Student: The target is a DUF721 domain-containing protein from Bacteroidales, or possibly one domain of it. Where does this antibody Fv sit on it?

Target sequence: MKRKKAEPIDNILARYLRHIGLETPLNQYRLINAWALVVGENIAKKTKDIYIKNQTLCVSLQSPALRSDLQMKRQTLIARLNATVGTQVIVDIHFT

Starting antibody: VH: QVQLQESGAGLVKPSETLSLTCGVAGGSISGYFWSWIRQPPGKGLEWIGEIYENGYTIYNPSLKSRVTISVDTSKSQFSLKLSSVTAADTAVYYCARATSDGLLSVYFGYWGQGTLVTVSS VL: DIQMTQSPSILSASVGDRVTITCRASQSIDSFLAWYQQKPGKAPTLVIYDASKLQSGVPSRFSGTESGTEFTLTISSLQPDDFATYYCQQSRAYPFTFGQGTKLEIK

The predicted pose of the binder on its target:
């Protein structure tokens, strides 16, 4: 019988959470908390509200100029937010 | 200031695997995306891919089938493996990181000095 | 992939000249463009980011502008230290791509 490689505790936890149906809410929580990390502290402070609905990150921002700037960076934002979680959590961002 | 240094074999035989390591000093590897970029002699730059501290990678589709990037945060290192190399893979290989606050900016302000890897019999 | 096409491939100029280097994107990249300077045997160094913003420590004689899909790097009064190869790079979409380079040579 061949010896199996030891798995990191995070992988075991992820499979358990998937089994009991909590992996998706955890990954959504992680993605939302990654917002400040990805956009930086300055932009994070100007974010009024943030949540996920239907694999879309919904972001409310203080100013139209900031909204327009981040809209132009939407593809990179999606890719890097998902990357910080390690899986595809969102497919789109909607700015308001 | 963060400093990056490439290391690895400078000569690789065709069909074998190119393997490089980037050492990161003067700053944390955590909280950033880390890239490999290459430049064939006398030619332009090609982005190979990037890795985040959790091991998540994004690769250039042109190389995706042959490339593996990995990270060891405890050693402040990330690495490149490129399999099945040919003479076309001869290049100077750079490791790099973006300069701006946060992770959104993808403009490379920090580069290693580069290491030439030659693919030859 | 988004192709970045630079012109000219080689530019000969004298100290004190005003020079321009052009980069054209194959599709809209908004302002997601950087300019790099590379001297022989050295790594590239960032000059301009977000199409027009000067990287810290870069002389004010360097500037960047954009119009549609065309981007321009300008050196208002060329200095000896400015003779190098210049690359543009887009970060609008993966994979990130570079122009083929413009070699700026002493005349």
């Amino acid at each position: 019988m061949k010896r199996k490689k030891a798995e990191p505790i995070d992988n075991i936890l992820a499979r358990y959470l998937r089994h009991i149906g909590l992996e998706t809410p955890l990954n959504q929580y992680r993605l939302i908390n990654a917002w400040a990390l990805v956009v930086g502290e300055n932009i994070a402070k100007k974010t009024k509200d943030i949540y996920i609905k239907n694999q879309t990150l919904c972001v409310s921002l203080q100013s139209p100029a900031l909204r327009s700037d981040l809209q132009m960076k939407r593809q990179t934002l999606i890719a890097r937010l998902n990357a910080t979680v390690g899986t595809q959590v969102i497919v789109d961002i909607h700015f308001t | 200031q963060v400093q990056l240094q490439e290391s690895g074999a400078g000569l690789v035989k065709p069909s074998e695997t190119l393997s490089l390591t980037c050492g990161v000093a003067g700053g944390s590897i955590s909280g950033y995306f880390w890239s490999w970029i290459r430049q064939p002699p006398g030619k332009g730059l090609e982005w190979i891919g990037e890795i985040y501290e959790n091991g998540y990678t994004i690769y250039n589709p042109s190389l995706k089938s042959r490339v593996t990037i990995s990270v060891d945060t405890s050693k402040s290192q990330f690495s490149l493996k490129l399999s099945s190399v040919t003479a076309a893979d001869t290049a100077v290989y750079y490791c790099a990181r973006a300069t701006s606050d946060g992770l959104l900016s993808v403009y490379f302000g920090y580069w290693g000095q580069g290491t030439l890897v030659t693919v030859s019999s | 992939d988004i192709q970045m096409t630079q012109s000219p491939s080689i530019l000969s100029a004298s100290v004190g000249d005003r020079v321009t280097i052009t980069c054209r994107a194959s599709q809209s990249i908004d302002s997601f463009l950087a300019w790099y300077q590379q001297k022989p045997g050295k790594a590239p160094t960032l000059v301009i980011y977000d199409a027009s913003k000067l990287q810290s420590g870069v002389p004010s004689r360097f500037s960047g502008t954009e119009s549609g899909t065309e981007f321009t790097l300008t050196i208002s009064s060329l200095q000896p230290d400015d003779f190098a190869t210049y690359y543009c790079q887009q970060s609008r979409a993966y994979p990130f791509t570079f122009g083929q380079g413009t070699k700026l040579e002493i005349k």

Tutor: On a mostly helical surface that includes Leu37, Val38 and the stretch from Met72 to Gly86. Every gain, loss or tie here is a computed estimate, as is every structure; none is measured. Antibody residues are marked heavy or light, and unmarked ones are the target's. Numbering is sequential along each chain.

Student: What comes of heavy leucine 104 to aspartate with light aspartate 30 to tryptophan?

Tutor: The design scores far below its parent, the best so far. Heavy Leu104 lay against Lys73 and Leu77, and light Asp30 against Met72; now the antibody cannot be placed reliably. Burying a charge may be costly, though the bulky tryptophan could also contribute.

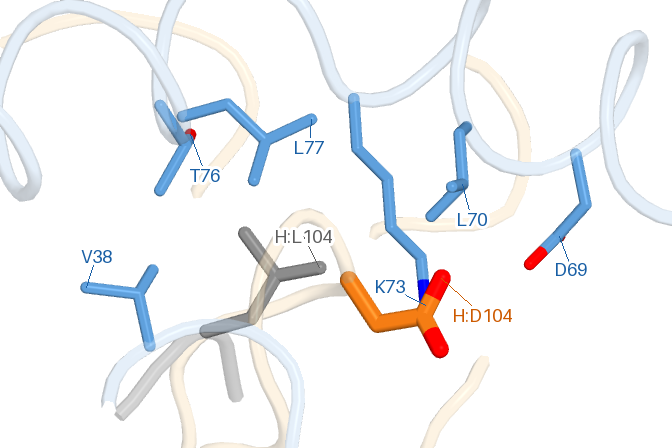
Heavy leucine 104 to aspartate, overlaid on the parent's pose near Lys73 and Leu77, with the old side chain gray, the new orange and the target blue. Each close-up shows one of several predicted models, with close polar atoms joined by dashes; the text follows the consensus of the predictions, so the two can differ.

Student: And heavy asparagine 54 to threonine with light phenylalanine 32 to tyrosine?

Tutor: This scores far above the parent and replaces it. Heavy Thr54 keeps a hydrogen bond to the Ala83 backbone, trading the one to Thr84 for packing against Gly86. Light Tyr32 still meets Lys73. A short, branched side chain may suit this helix end, but either mutation could be responsible.

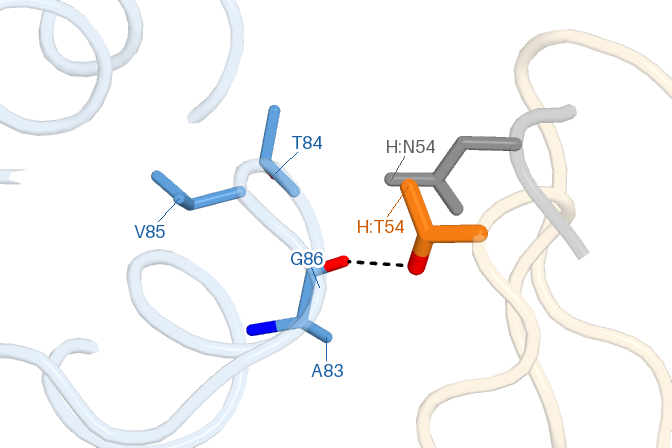
Heavy asparagine 54 to threonine, beside Ala83 through Gly86.

Student: Heavy phenylalanine 33 to isoleucine, plus heavy aspartate 101 to glycine?

Tutor: Far below the parent. Heavy Phe33 rested on Arg80 and Ala83, while heavy Asp101 only grazed Leu37 and Val38. No dependable arrangement emerges, perhaps because isoleucine lacks a flat face for arginine, or glycine loosens the loop.

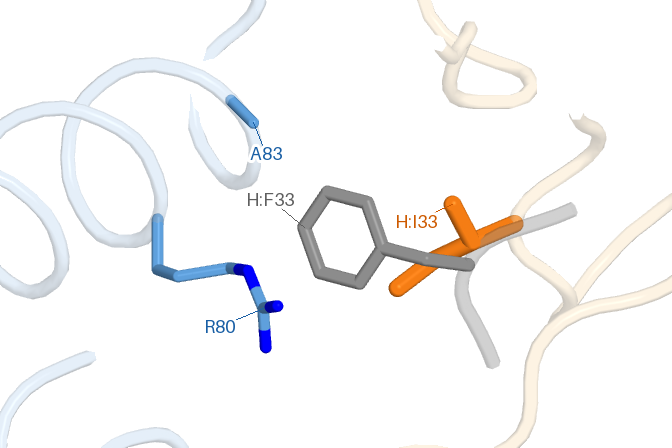
Heavy phenylalanine 33 to isoleucine, near Arg80 and Ala83.

Student: What about heavy phenylalanine 33 to leucine, again with heavy aspartate 101 to glycine?

Tutor: It too scores far below, and its placement is uncertain. Hydrophobicity alone may not replace the ring against Arg80, but the shared glycine prevents a firm conclusion.

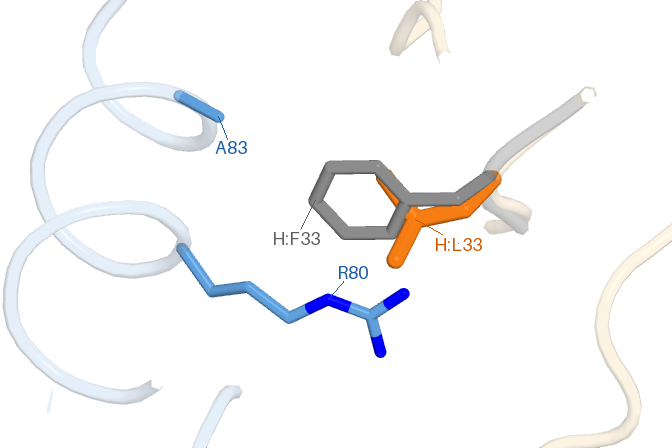
Heavy phenylalanine 33 to leucine, overlaid on the parent's pose by Arg80 and Ala83.

Student: Heavy serine 100 to glycine and light arginine 92 to lysine?

Tutor: They score about level with the parent, which stays. Neither residue at heavy 100 steadily touches the target. Light Lys92 preserves the positive charge and the hydrogen bond to Met72's backbone; added contacts with Met72 and Thr76 bring no evident benefit.

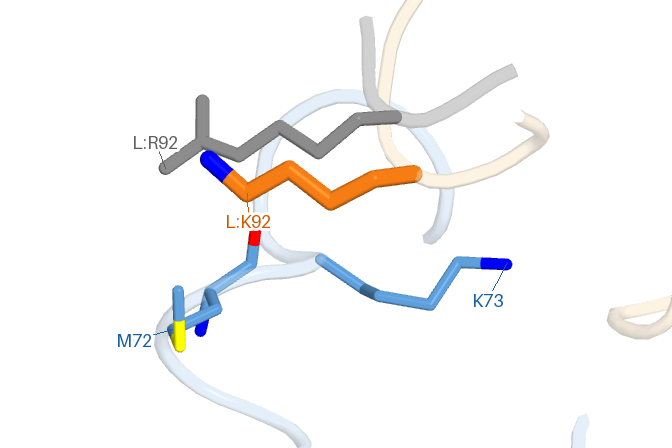
Light arginine 92 to lysine, near Met72 and Lys73.

Student: How about heavy glutamate 50 to tyrosine with light serine 91 to tryptophan?

Tutor: That scores below the parent. Heavy Glu50's salt bridge to Arg80 disappears, and the tyrosine finds no steady partner. The antibody shifts, with the backbone of light 91 bonding to Arg80 instead of Lys73. Lost charge pairing or added bulk could explain it.

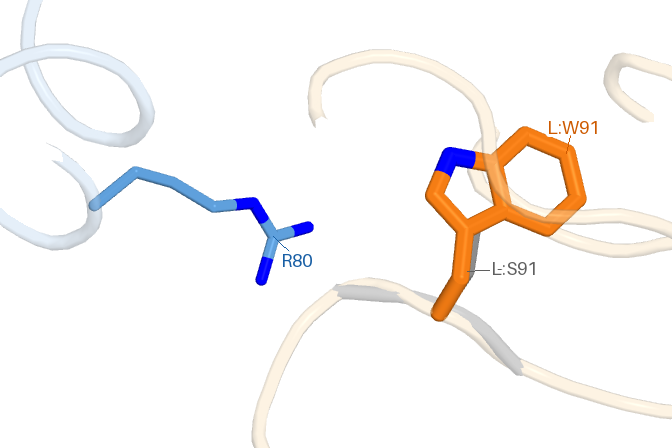
Light serine 91 to tryptophan near Arg80, with the parent overlaid on the new pose.

Student: Heavy glycine 102 to asparagine, with light alanine 93 to aspartate?

Tutor: The design scores above the parent, and both mutations carry forward. Heavy 102 exchanges a backbone hydrogen bond with Leu37 for packing against Val39, while heavy Leu103 gains backbone bonds to Val38 and Arg80. Light 93 only brushes Gln75 and Thr76 either way, so a better-seated heavy loop is plausible, though unproven.

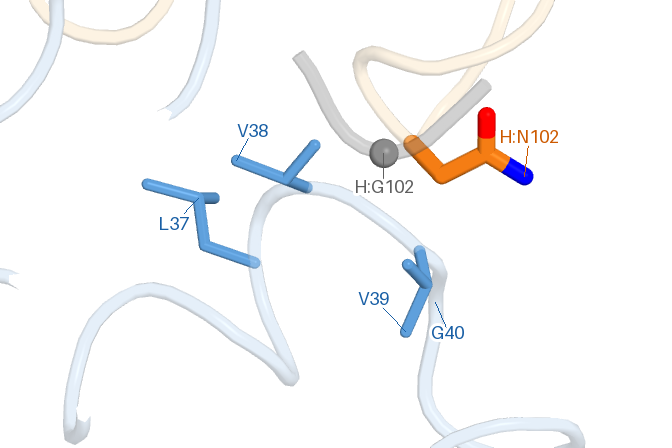
Heavy glycine 102 to asparagine, alongside Leu37 through Gly40.

Student: And heavy glutamate 50 to glutamine with heavy tyrosine 56 to phenylalanine?

Tutor: It scores far below the parent. Neutral glutamine loses the Arg80 salt bridge, and the ring at heavy 56 leaves Asn82, Ala83, Gly86 and Thr87 for Leu37 and Thr84. The charge again seems important, although the missing hydroxyl may matter too.

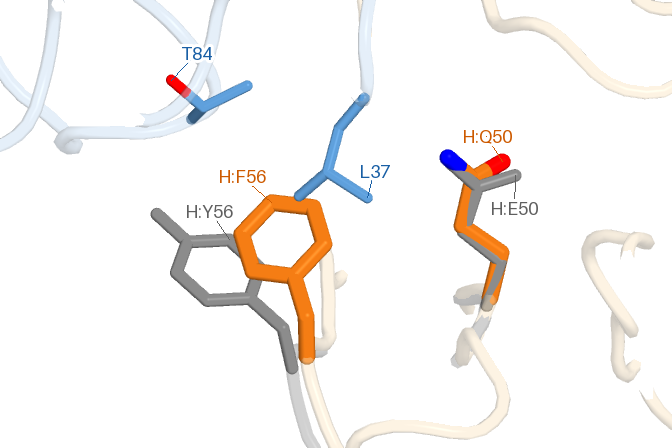
Heavy tyrosine 56 to phenylalanine and glutamate 50 to glutamine, with Leu37, Thr84 and the parent overlaid on the new pose.

Student: Heavy phenylalanine 33 to tyrosine, heavy isoleucine 58 to tyrosine and light tyrosine 94 to phenylalanine?

Tutor: Together they score far below the parent. Heavy Tyr33 adds a hydrogen bond to Arg80's backbone, but light Phe94 lacks the hydroxyl that bonded to Arg80. Heavy Tyr58 only skims Ala79, where isoleucine packed. These losses may outweigh the new bond.

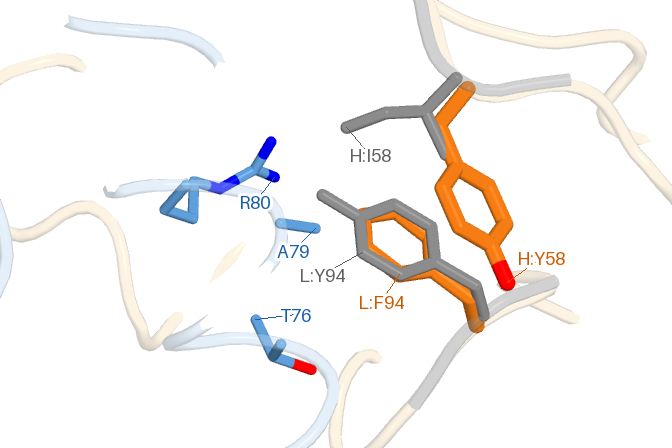
Light tyrosine 94 to phenylalanine and heavy isoleucine 58 to tyrosine, near Thr76, Ala79 and Arg80.

Student: What of heavy tyrosine 56 to valine with light tyrosine 32 to glutamate?

Tutor: Also far below. Light Glu32 forms a salt bridge with Lys73, but two antibody backbone bonds to that lysine vanish. The smaller heavy Val56 keeps Ala83 and Gly86 while losing Asn82 and Thr87, which suggests reach matters there.

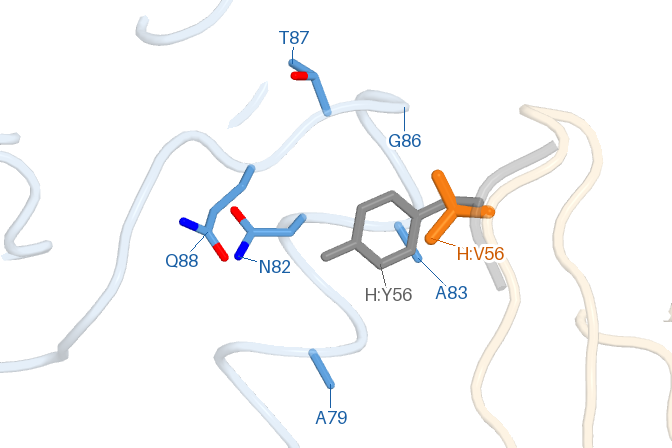
Heavy tyrosine 56 to valine, by Asn82, Ala83, Gly86 and Thr87.

Student: Heavy leucine 103 to phenylalanine, heavy leucine 104 to methionine and light aspartate 30 to asparagine?

Tutor: Scoring above the parent, this design takes its place. Heavy Phe103 retains Leu37 and Val38 and adds packing against Arg80 and Thr84. Flexible heavy Met104 reaches Val39 and Leu70 as well as Leu77. Light Asn30 replaces a like-charge encounter with Asp69 by a hydrogen bond. Fuller packing and less repulsion may both help.

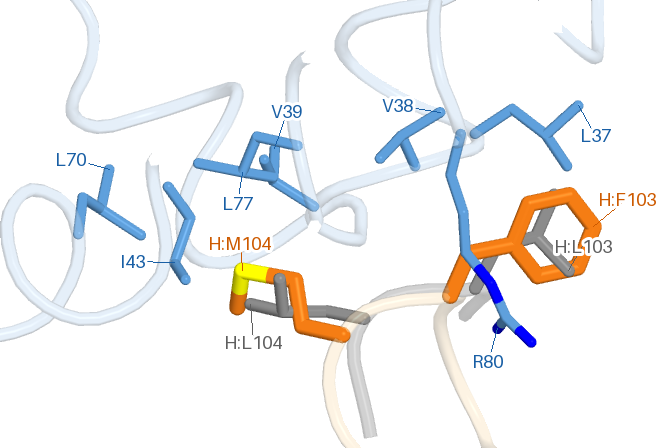
Heavy leucine 104 to methionine and leucine 103 to phenylalanine, among Leu37, Val38, Val39, Leu70, Leu77 and Arg80.

Student: Heavy phenylalanine 33 to glutamate, plus light asparagine 30 to leucine?

Tutor: The pair scores far below the parent, with no trustworthy placement. Glutamate removes the ring that met Arg80 and Ala83, and leucine's side chain cannot hydrogen-bond to Asp69. Either loss could be to blame.

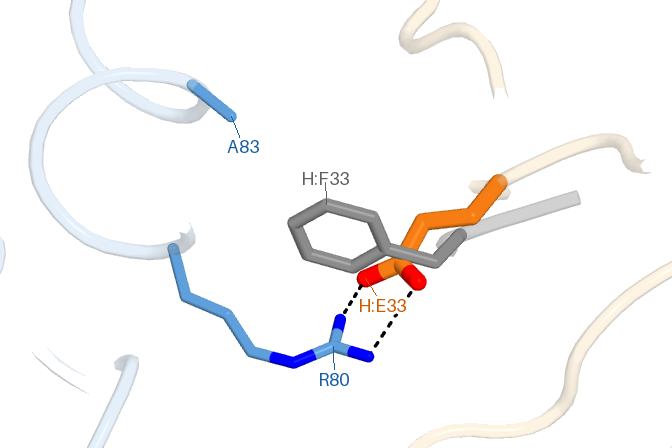
Heavy phenylalanine 33 to glutamate, beside Arg80 and Ala83.

Student: And heavy threonine 54 to asparagine with heavy asparagine 102 to serine?

Tutor: This scores below the parent. Heavy Ser102 still meets Val39, whereas heavy Asn54 keeps the Ala83 bond but gives up Val85 and Gly86. That hints at a role for threonine's packing.

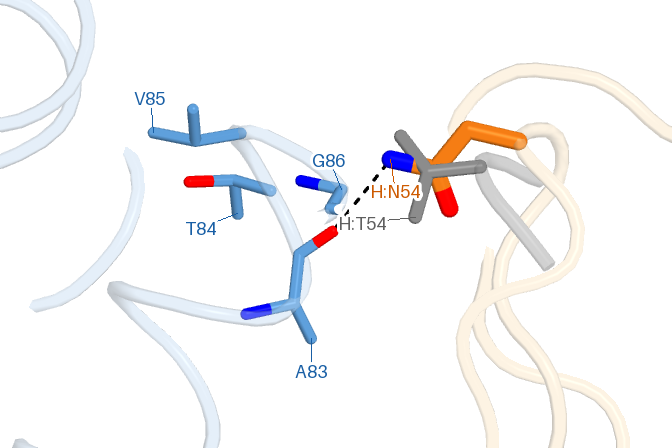
Heavy threonine 54 to asparagine, near Ala83, Val85 and Gly86.

Student: In the heavy chain, tyrosine 52 to methionine, tyrosine 56 to leucine and asparagine 102 to leucine?

Tutor: Far below the parent. Heavy Met52 loses Ala83, heavy Leu56 loses Asn82, and heavy Leu102 loses Val39. Heavy Phe103's backbone bonds also go, so the damage appears widely spread.

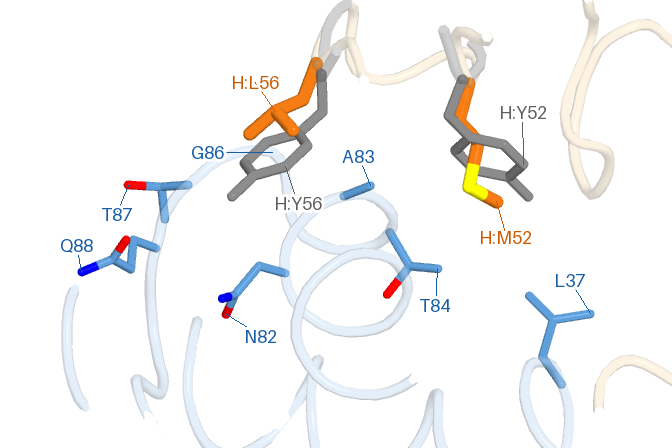
Heavy tyrosine 56 to leucine and tyrosine 52 to methionine, around Asn82, Ala83, Thr84 and Gly86.

Student: Heavy tyrosine 56 to arginine with light asparagine 30 to aspartate?

Tutor: It scores below the parent. Heavy Arg56 keeps the tyrosine's partners and adds Gln88, but light Asp30 puts negative charge back beside Asp69. Repulsion is a likely contributor, though arginine may also substitute poorly for a ring.

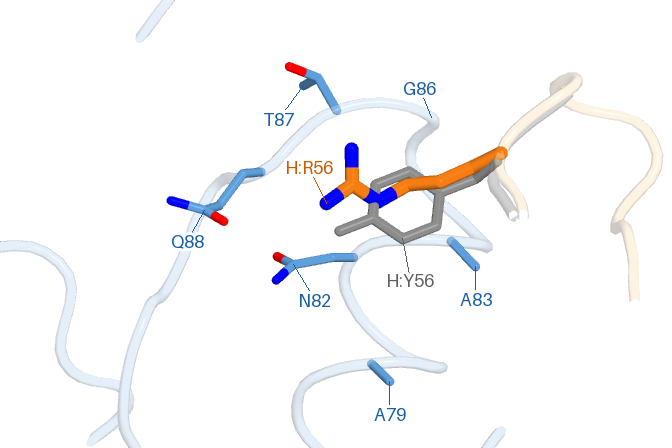
Heavy tyrosine 56 to arginine, near Asn82, Ala83 and Gly86 through Gln88.

Student: How about heavy threonine 54 to glycine with light aspartate 93 to alanine?

Tutor: That design scores far below the parent. Heavy Gly54 loses the hold on Ala83, Val85 and Gly86. Light 93 remains peripheral, making glycine the likelier cause.

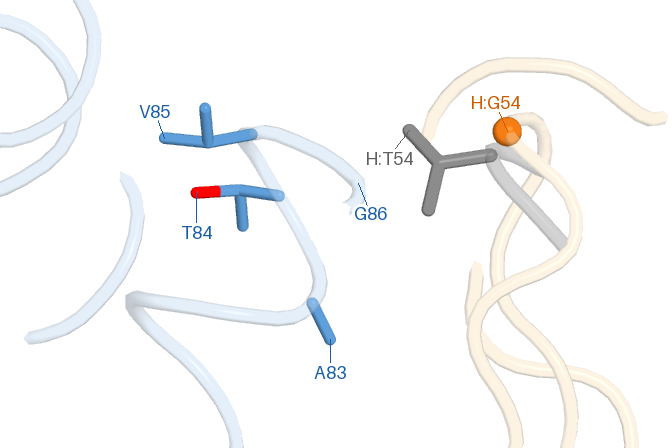
Heavy threonine 54 to glycine, beside Ala83 through Gly86.

Student: Heavy asparagine 102 to glycine and light arginine 92 to tyrosine?

Tutor: They score far below the parent. Heavy Gly102 leaves Val39 and only grazes Leu37 and Val38. Light Tyr92 adds hydrogen bonds to Met72 and Thr76, while light Tyr94 loses Ala79. These mixed changes don't readily explain so large a drop.

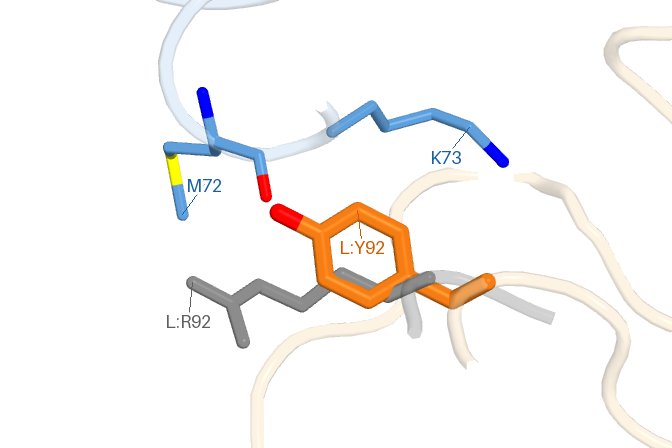
Light arginine 92 to tyrosine, by Met72 and Lys73.

Student: Which design is best overall?

Tutor: The one carrying heavy Thr54, Asn102, Phe103 and Met104 with light Asn30, Tyr32 and Asp93. It scores far above the start, and its interface is confidently predicted.

Its sequence: VH: QVQLQESGAGLVKPSETLSLTCGVAGGSISGYFWSWIRQPPGKGLEWIGEIYETGYTIYNPSLKSRVTISVDTSKSQFSLKLSSVTAADTAVYYCARATSDNFMSVYFGYWGQGTLVTVSS VL: DIQMTQSPSILSASVGDRVTITCRASQSINSYLAWYQQKPGKAPTLVIYDASKLQSGVPSRFSGTESGTEFTLTISSLQPDDFATYYCQQSRDYPFTFGQGTKLEIK

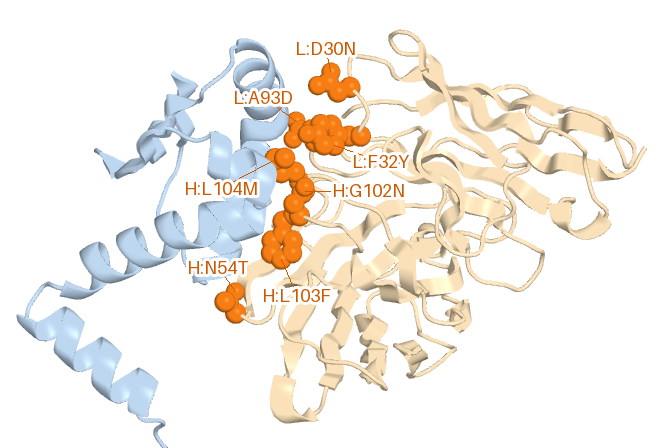
The whole final complex, with the target pale blue, the antibody pale orange and side chains that differ from the start as orange spheres.

Student: So what does this target want from a binder?

Tutor: The predictions favor surrounding Arg80 with an acid at heavy 50, a phenyl ring at heavy 33 and a tyrosine hydroxyl at light 94. They favor large hydrophobic side chains at heavy 103 and 104 for the patch around Val38 and Leu77, with asparagine at heavy 102 beside Val39. Along Asn82 to Thr87, they prefer threonine at heavy 54 between tyrosines at heavy 52 and 56. Near Asp69, they prefer neutral hydrogen-bond donors at light 30 and 32.

They argue against removing heavy 50's charge, putting acids at heavy 33, heavy 104, light 30 or light 32, shrinking heavy 56, and using glycine at heavy 54 or 102. Since every design combines mutations, each single-position preference remains an inference.